# Reading the interface between a nanobody and HPr

The surface covered by this nanobody was mostly helical. It belonged to the phosphocarrier protein HPr from Micrococcales, and it combined nonpolar side chains with several acidic ones, running on into a loop at the end of the chain.

Target sequence: MLERRVTVAIAEGLHARPAAMFAKLAGEQSAKVTIGKVGGEQVATDSILGVMTLGAGFGDVVLLQADDEGAAEALAVLAEYLATED

Starting nanobody: QVQLAETGGGLVQPGGARTLSCAASESLSKIYAMGWYRQAPGKPRELVAEIYRDGFTRYGDSLKGRFTISRDNAANTVNLQMNNLAPEDTALYYCNARRVRGGGIVDYWGQGTQVTVSS

Folding the sequences together gives this model.
């Protein structure tokens, strides 16, 4: 199990276009990645509904987790998308 | 608009080494990922190496071990060290930068620098 804590730098948070783009990036990865707020339940990152329901906003800390082959790459792709300011 | 300038191309003998450099017009801290792609005549453009903002790197399938990507945040450059070059490495090498814009990802490309491996 690899995991990564990320502070969301997307100004509008994981809503609308950012949520769709995040889910698309997640679906392109060979490893399955989950995301959750610290202390909350983990949801699938390749589910647009799951990502939007998470309610992660600008400045929230989220936890990404993966344990399959390709997990390190998948976590890097998704974490850096969340952490890179527009 | 990110502007990218490649340097370091040229003619090299088989077995030789070469370092390519790419200078970015914006701080690397704002760039999601930077890397190198290459295109030989008649072939599609393919990933050579990519480095993410946090330092994570990835390489094209046949290239790891011979090629190393690194970055210099102070110089605002990304470098590709190429070792043990062979004729199949002959290609136009493009610097690429990827930025998050409006929730999407936008690619910026350099003009390319030619690396030719021949006797």
């Amino acid at each position: 199990m690899l995991e990564r804590r990320v502070t969301v730098a997307i100004a509008e948070g994981l809503h609308a276009r950012p949520a769709a783009m995040f889910a698309k990036l997640a679906g392109e990865q060979s490893a399955k990645v989950t995301i959750g707020k610290v202390g909350g339940e983990q949801v699938a990152t390749d589910s647009i509904l799951g990502v939007m329901t998470l309610g992660a906003g600008f400045g929230d800390v989220v936890l990404l987790q993966a344990d399959d082959e390709g997990a390190a790459e998948a976590l890097a792709v998704l974490a850096e998308y969340l952490a890179t300011e527009d | 608009q990110v502007q990218l300038a490649e340097t370091g191309g040229g003619l090299v003998q088989p077995g030789g080494a070469r370092t390519l450099s790419c200078a970015a017009s914006e701080s690397l801290s704002k760039i999601y990922a930077m890397g190198w792609y290459r295109q030989a005549p008649g072939k599609p453009r393919e990933l050579v190496a990519e480095i993410y903002r946090d330092g994570f790197t990835r390489y094209g399938d046949s290239l790891k071990g011979r090629f190393t990507i690194s970055r210099d945040n102070a110089a605002n450059t990304v470098n590709l060290q190429m070792n043990n070059l062979a004729p199949e490495d002959t290609a136009l090498y493009y610097c690429n930068a990827r930025r998050v814009r409006g929730g999407g990802i936008v690619d910026y490309w350099g003009q390319g620098t030619q690396v030719t491996v021949s006797s």

Every structure and outcome described here was computed, and none was measured in an experiment. Residues are numbered sequentially along each chain, without an antibody numbering scheme. Each step made one mutation in the binder and compared it with the baseline, the best design up to that point.

## 1. Arg53→Ser

We began in the binder's CDR2, where Arg53 formed a salt bridge with the target's Glu80 and hydrogen bonds to Thr84 and the Ala83 backbone. Serine brought a large predicted loss. The variant could not be placed reliably on HPr, perhaps because a short, neutral side chain could not replace arginine's reach and charge.

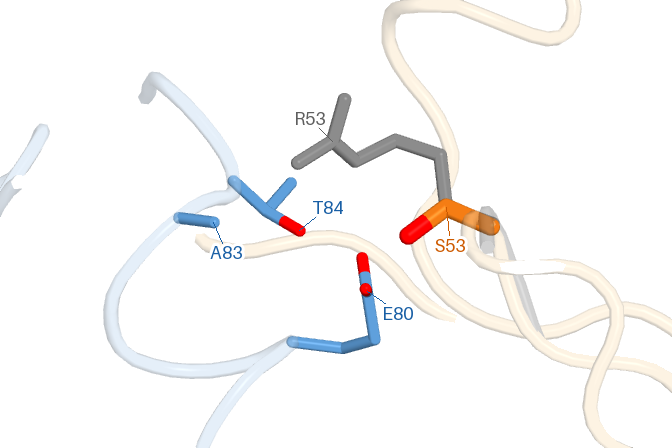
Arg53→Ser laid onto the earlier pose, with the old side chain in gray, the new one in orange and the target's Glu80, Ala83 and Thr84 in blue. The close-ups each come from a single predicted structure, whose polar contacts are dashed; the text follows the consensus of the predictions, so the two can differ.

## 2. Tyr32→Arg

In CDR1, Tyr32 lay against the target's Glu80 and Tyr81 and hydrogen-bonded to the backbone of Val77. With arginine, predicted binding was much weaker. No dependable binding geometry emerged, which suggested that a positive charge near Glu80 was a poor trade for a flat aromatic ring.

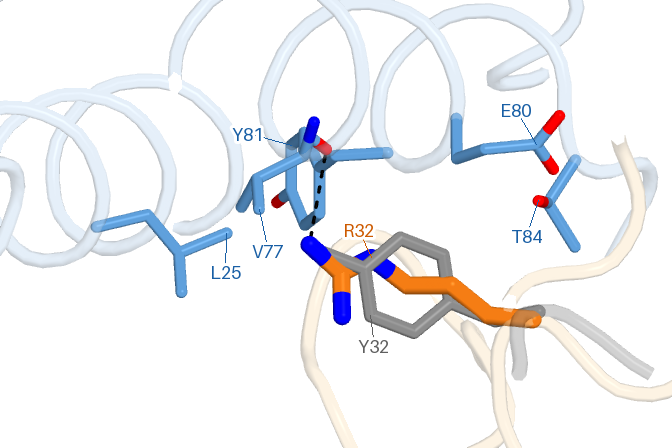
Tyr32→Arg with the target's Leu25, Val77, Glu80, Tyr81 and Thr84.

## 3. Gly103→Pro

Gly103, in CDR3, used its backbone to hydrogen-bond with the target's Tyr81. The predicted effect of proline was strongly negative, and the arrangement of the complex became uncertain. Proline restricts the backbone and lacks an amide hydrogen, either of which could have upset this part of the loop.

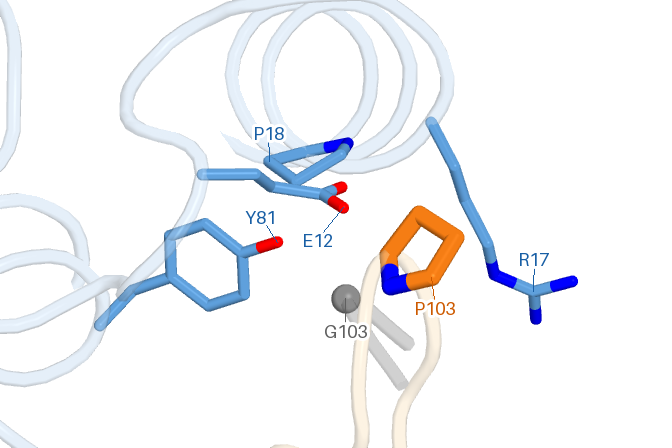
Gly103→Pro laid onto the earlier pose, with the target's Glu12, Arg17, Pro18 and Tyr81.

## 4. Phe56→Gln

The ring of Phe56, in CDR2, covered the target's Ala72, Glu73 and Ala76. Changing it to glutamine produced a large predicted loss and left no trustworthy model of the complex. Alanines expose a shallow nonpolar patch on a helix, which a flexible polar amide probably covered poorly.

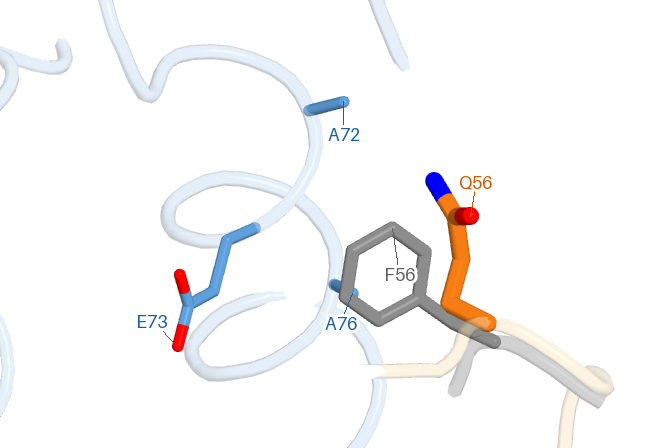
Phe56→Gln with the target's Ala72, Glu73 and Ala76.

## 5. Ile105→Leu

Ile105, in CDR3, nestled against the target's Met21, Leu25 and Tyr81. Leucine gave a predicted gain and became part of the baseline.

It kept Met21 and Leu25 but let go of Tyr81. Elsewhere, the binder's Arg53 settled against Thr84, and its Tyr52 lost contact with Glu80. Moving the branch one carbon further from the backbone may have improved the nonpolar fit, though the contacts alone did not show this.

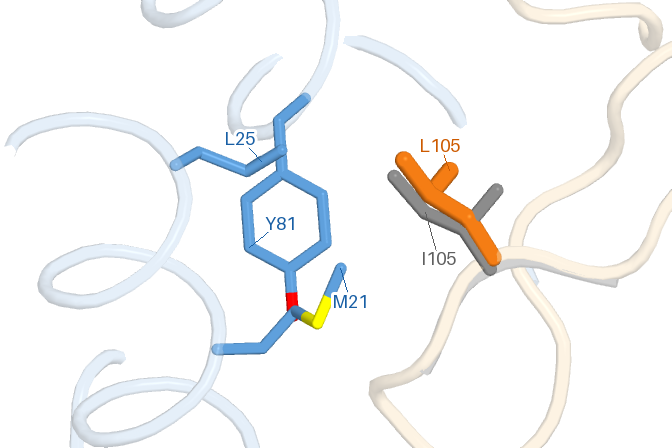
Ile105→Leu with the target's Met21, Leu25 and Tyr81.

## 6. Tyr32→Phe

The binder's Tyr32 now touched the target's Val77, Glu80 and Tyr81, still hydrogen-bonding to the Val77 backbone. Phenylalanine, the same ring without a hydroxyl, made predicted binding weaker, so tyrosine stayed.

The ring kept its neighbours, but the hydrogen bond disappeared. The binder's Tyr52 also gained contact with Ala76, while Arg53 drew back from Thr84. Alongside the arginine result, this suggested that both ring and hydroxyl mattered.

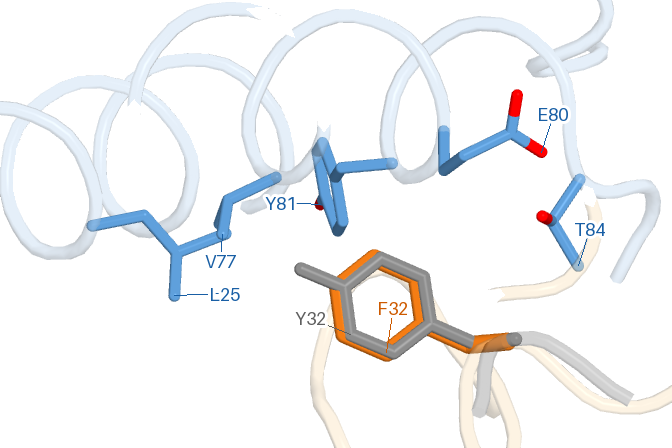
Tyr32→Phe with the target's Leu25, Val77, Glu80, Tyr81 and Thr84.

## 7. Gly104→Leu

Gly104, in CDR3, only grazed the target's Met21 and Tyr81. With leucine there, predicted binding was essentially unchanged, and the baseline kept glycine. The new side chain reached the target's Arg17, while the binder's Arg53 lost its packing with Thr84. There was apparently room for bulk, but no net reward.

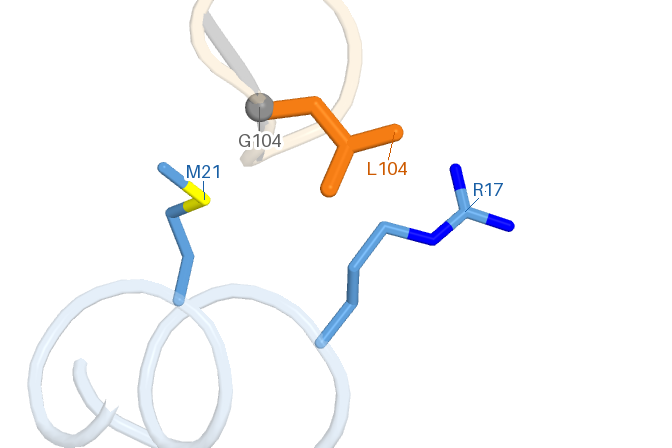
Gly104→Leu with the target's Arg17 and Met21.

## 8. Arg58→Pro

Arg58, in CDR2, lay along the target's Glu73 and formed a salt bridge with it. Proline led to a predicted loss and was set aside. It scarcely reached Glu73, although the binder's Tyr52 regained contact with Glu80. The missing charge pair was a likely cause, and proline may also have strained the backbone.

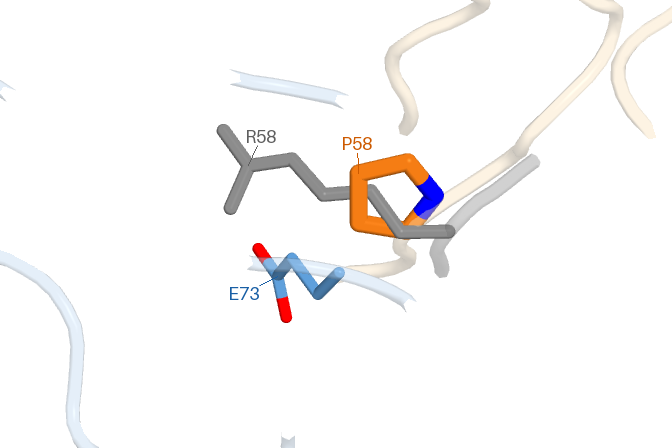
Arg58→Pro with the target's Glu73.

## 9. Gly103→His

Here histidine replaced the binder's Gly103, whose backbone bonded to the target's Tyr81. The predicted effect was negative. Histidine leaned on the target's Arg17, but the hydrogen bond was gone and the binder's Leu105 had left Leu25. The bulky ring seemed to have nudged the loop out of position.

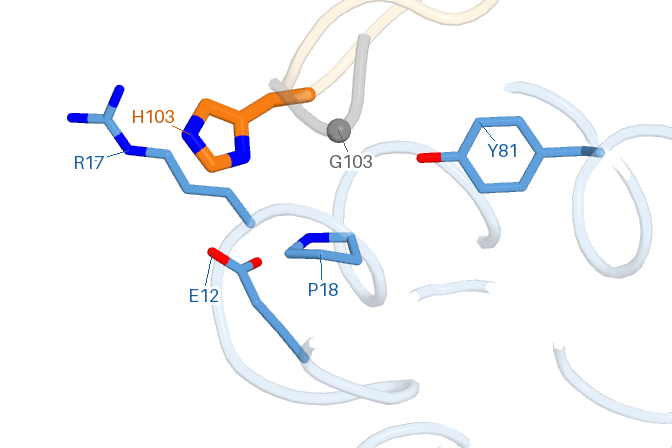
Gly103→His with the target's Glu12, Arg17, Pro18 and Tyr81.

## 10. Arg58→Lys

The binder's Arg58, still paired with the target's Glu73, was next exchanged for lysine. Predicted binding was stronger, and Lys58 joined Leu105 in the baseline.

Both the packing and the salt bridge with Glu73 survived. That fitted the idea that this position favored a positive charge, but the contacts did not explain why lysine outperformed arginine.

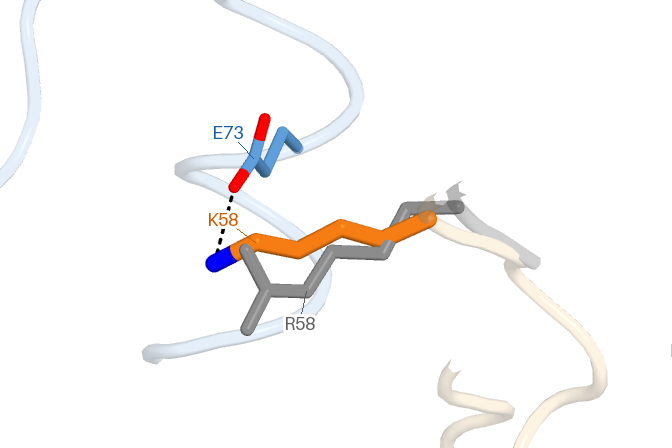
Arg58→Lys with the target's Glu73.

## 11. Arg53→Ser

Serine was tried at binder position 53 on the updated baseline, where arginine rested against the target's Glu80 and Ala83, with a salt bridge to the former and a hydrogen bond to the latter's backbone. The result was a predicted loss, milder than in step 1.

Serine hydrogen-bonded to Glu80, the binder's Tyr52 also touched Glu80, and the Gly103 backbone bonded to the target's Asp86. These evidently did not make up for the salt bridge and the hold on Ala83.

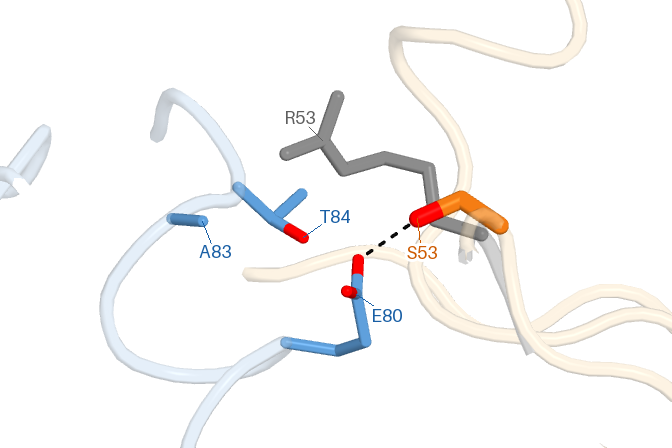
Arg53→Ser with the target's Glu80, Ala83 and Thr84.

## 12. Phe56→Tyr

Tyrosine added a hydroxyl to the binder's Phe56, which sat over the target's Ala72, Glu73 and Ala76. The predicted effect was neutral, and phenylalanine remained. Tyrosine covered the same residues. Given the glutamine result, the aromatic ring appeared to be the useful feature.

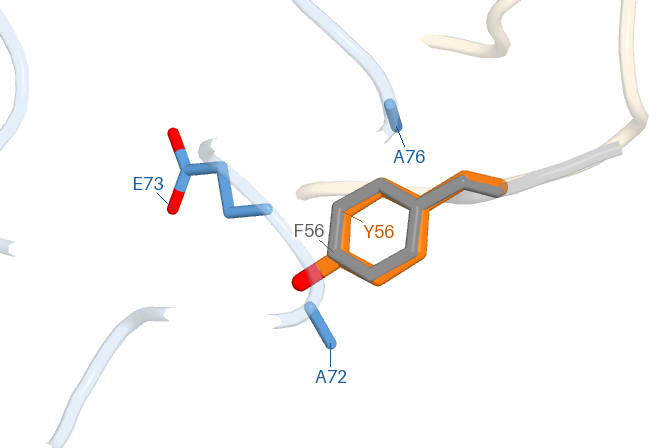
Phe56→Tyr with the target's Ala72, Glu73 and Ala76.

## 13. Gly102→Ser

The backbone of Gly102, in CDR3, hydrogen-bonded to the target's Arg17 and Asp86. Serine left predicted binding about level and was not adopted. The bond to Asp86 held and the one to Arg17 went, while the binder's Arg101 gained a salt bridge with Asp86. These changes may have roughly cancelled.

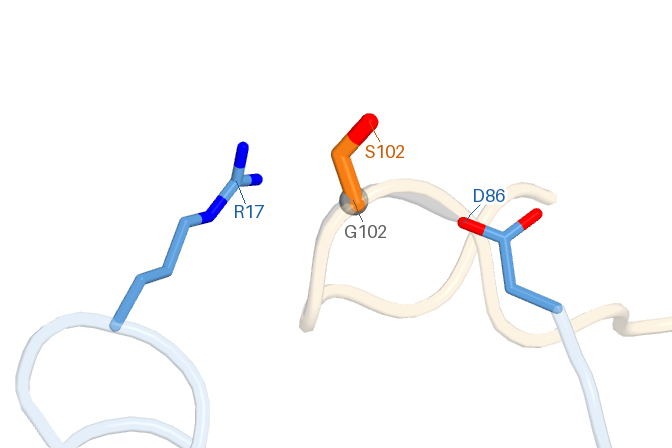
Gly102→Ser with the target's Arg17 and Asp86.

## 14. Lys30→His

Lys30, in CDR1, sat at the rim, only brushing the target's Thr84 and Glu85. Histidine brought a predicted loss, so lysine was retained. The contacts were just as marginal afterwards and offered no explanation. One possibility was that lysine's charge attracted this acidic region from a distance.

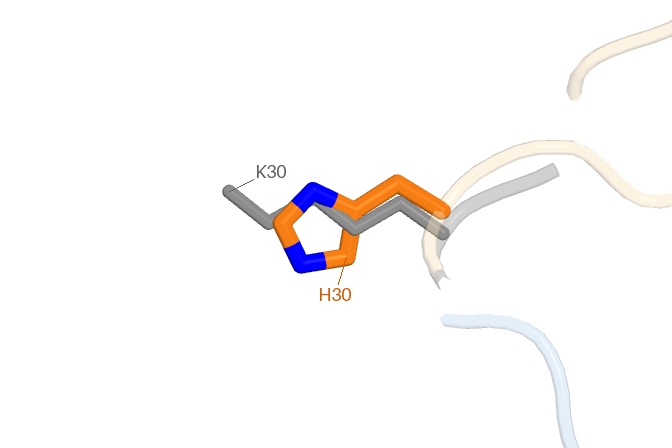
Lys30→His, with no target residue close enough to be drawn.

## 15. Arg53→Lys

Lysine preserved the charge of the binder's Arg53, which held the target's Glu80 and Ala83. Predicted binding was weaker. Lysine still touched Glu80 and bonded to the Ala83 backbone, but it formed no salt bridge and no longer lay against Ala83. Arginine's longer reach and broad guanidinium group probably let it serve both partners at once.

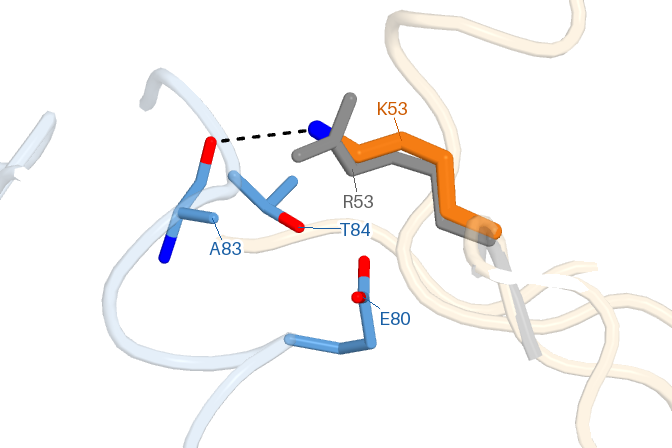
Arg53→Lys with the target's Glu80, Ala83 and Thr84.

## 16. Leu105→Thr

The binder's Leu105, resting on the target's Met21 and Leu25, was changed to threonine. A large predicted loss followed. The nanobody adopted a different pose, with Thr105 against the target's Val77. A smaller, partly polar side chain presumably could not anchor CDR3 on the patch that isoleucine and leucine had both occupied.

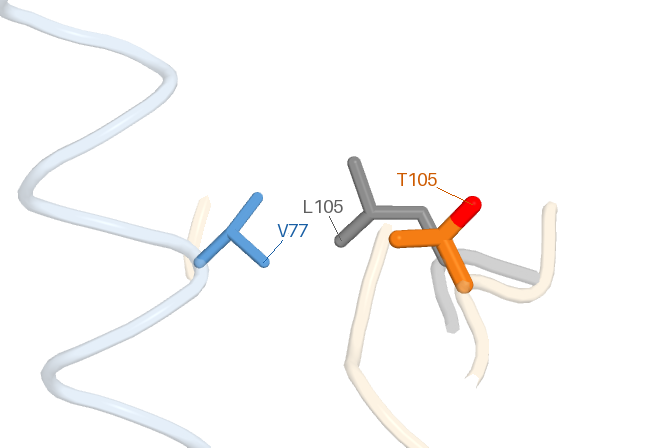
Leu105→Thr with the target's Val77, the old binder laid onto the new pose.

## 17. Arg53→Asn

Asparagine took the place of the binder's Arg53, the partner of the target's Glu80 and Ala83. The predicted effect was negative. Asparagine made only glancing contact with Glu80, although the binder's Tyr52 now touched that residue. Like serine, it probably lacked the length and charge for this site, and the baseline kept arginine.

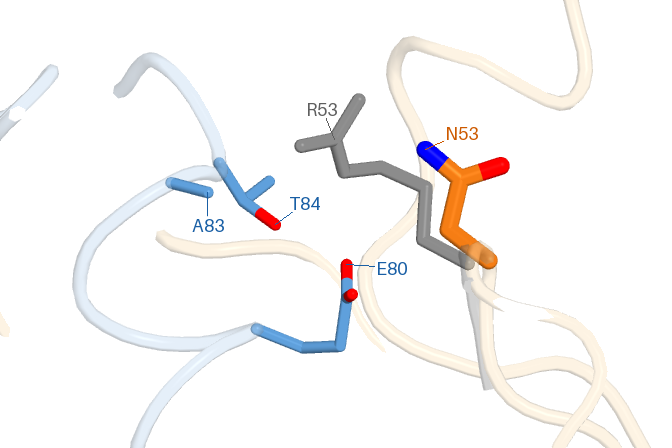
Arg53→Asn with the target's Glu80, Ala83 and Thr84.

## 18. Gly103→Ala

Alanine added a methyl group to the binder's Gly103, whose backbone hydrogen-bonded to the target's Tyr81. This was a predicted gain, and Ala103 entered the baseline.

The hydrogen bond remained, and alanine tucked against the target's Arg17 and Pro18. The binder's Arg101 gained a salt bridge with Asp86, while Arg53 lost its bond to the Ala83 backbone and Val100 left Tyr81. A methyl was probably enough to fill a small space without the disruption seen with histidine or proline.

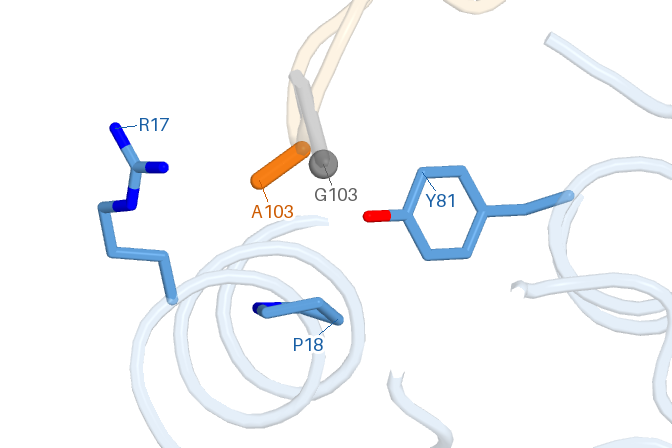
Gly103→Ala with the target's Arg17, Pro18 and Tyr81.

## 19. Tyr52→Asp

Tyr52, in CDR2, leaned on the target's Val77. With aspartate, predicted binding was far weaker, and no reliable placement on HPr was found. The mutation removed an aromatic cover from valine and put a negative charge near the target's Glu80, and either could have been responsible.

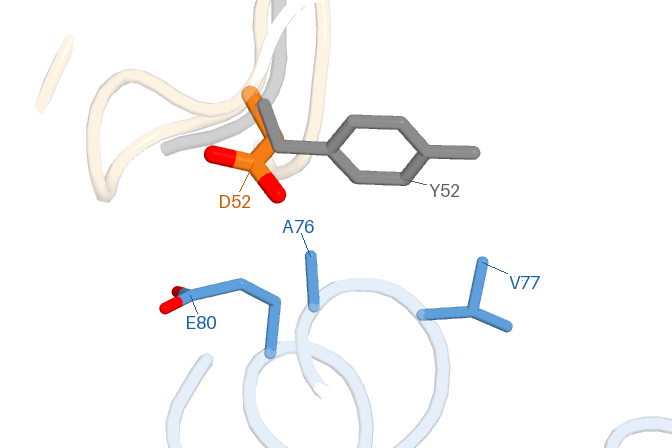
Tyr52→Asp laid onto the earlier pose, with the target's Ala76, Val77 and Glu80.

## What this target wants from a binder

The best design came from step 18 and carried Ile105→Leu, Arg58→Lys and Gly103→Ala. Its modelled interface was well defined, and its predicted binding was much stronger than at the start.

Final nanobody: QVQLAETGGGLVQPGGARTLSCAASESLSKIYAMGWYRQAPGKPRELVAEIYRDGFTKYGDSLKGRFTISRDNAANTVNLQMNNLAPEDTALYYCNARRVRGAGLVDYWGQGTQVTVSS

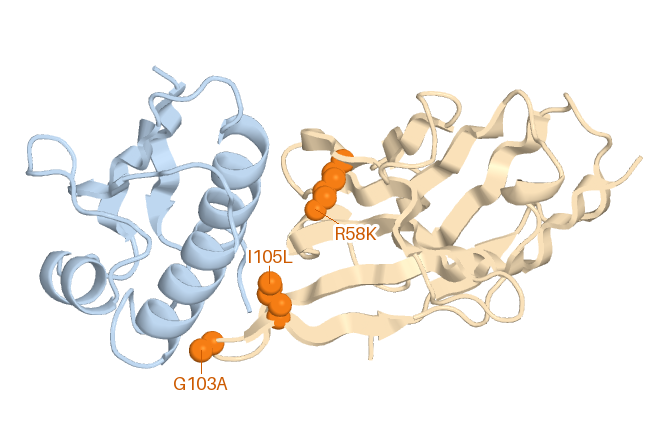
The final complex, with the target in pale blue, the binder in pale orange and the side chains that differ from the start as orange spheres.

The predictions favored aromatic cover along the helix running from the target's Ala72 to Tyr81. In the binder, that meant phenylalanine or tyrosine at 56 over the alanines, Tyr52 against Val77, and Tyr32 with its hydrogen bond to the Val77 backbone.

They favored positive partners for the target's glutamates, chosen site by site: arginine at binder position 53 for Glu80, and lysine at 58 for Glu73. Lys30 was also preferred to histidine at the rim. The binder's Asp54 and Arg101 paired with the target's Arg4 and Asp86, but neither was mutated, so their value remained untested.

In CDR3, the predictions favored leucine at 105 against the target's Met21 and Leu25, and alanine at 103 beside Arg17 and Pro18, with its backbone bond to Tyr81 intact. Serine at 102 and leucine at 104 were tolerated without benefit.

They argued against exchanging the binder's rings for charged or flexible polar side chains, shortening Arg53, placing proline at 58 or 103, crowding 103 with histidine, or making 105 small and polar.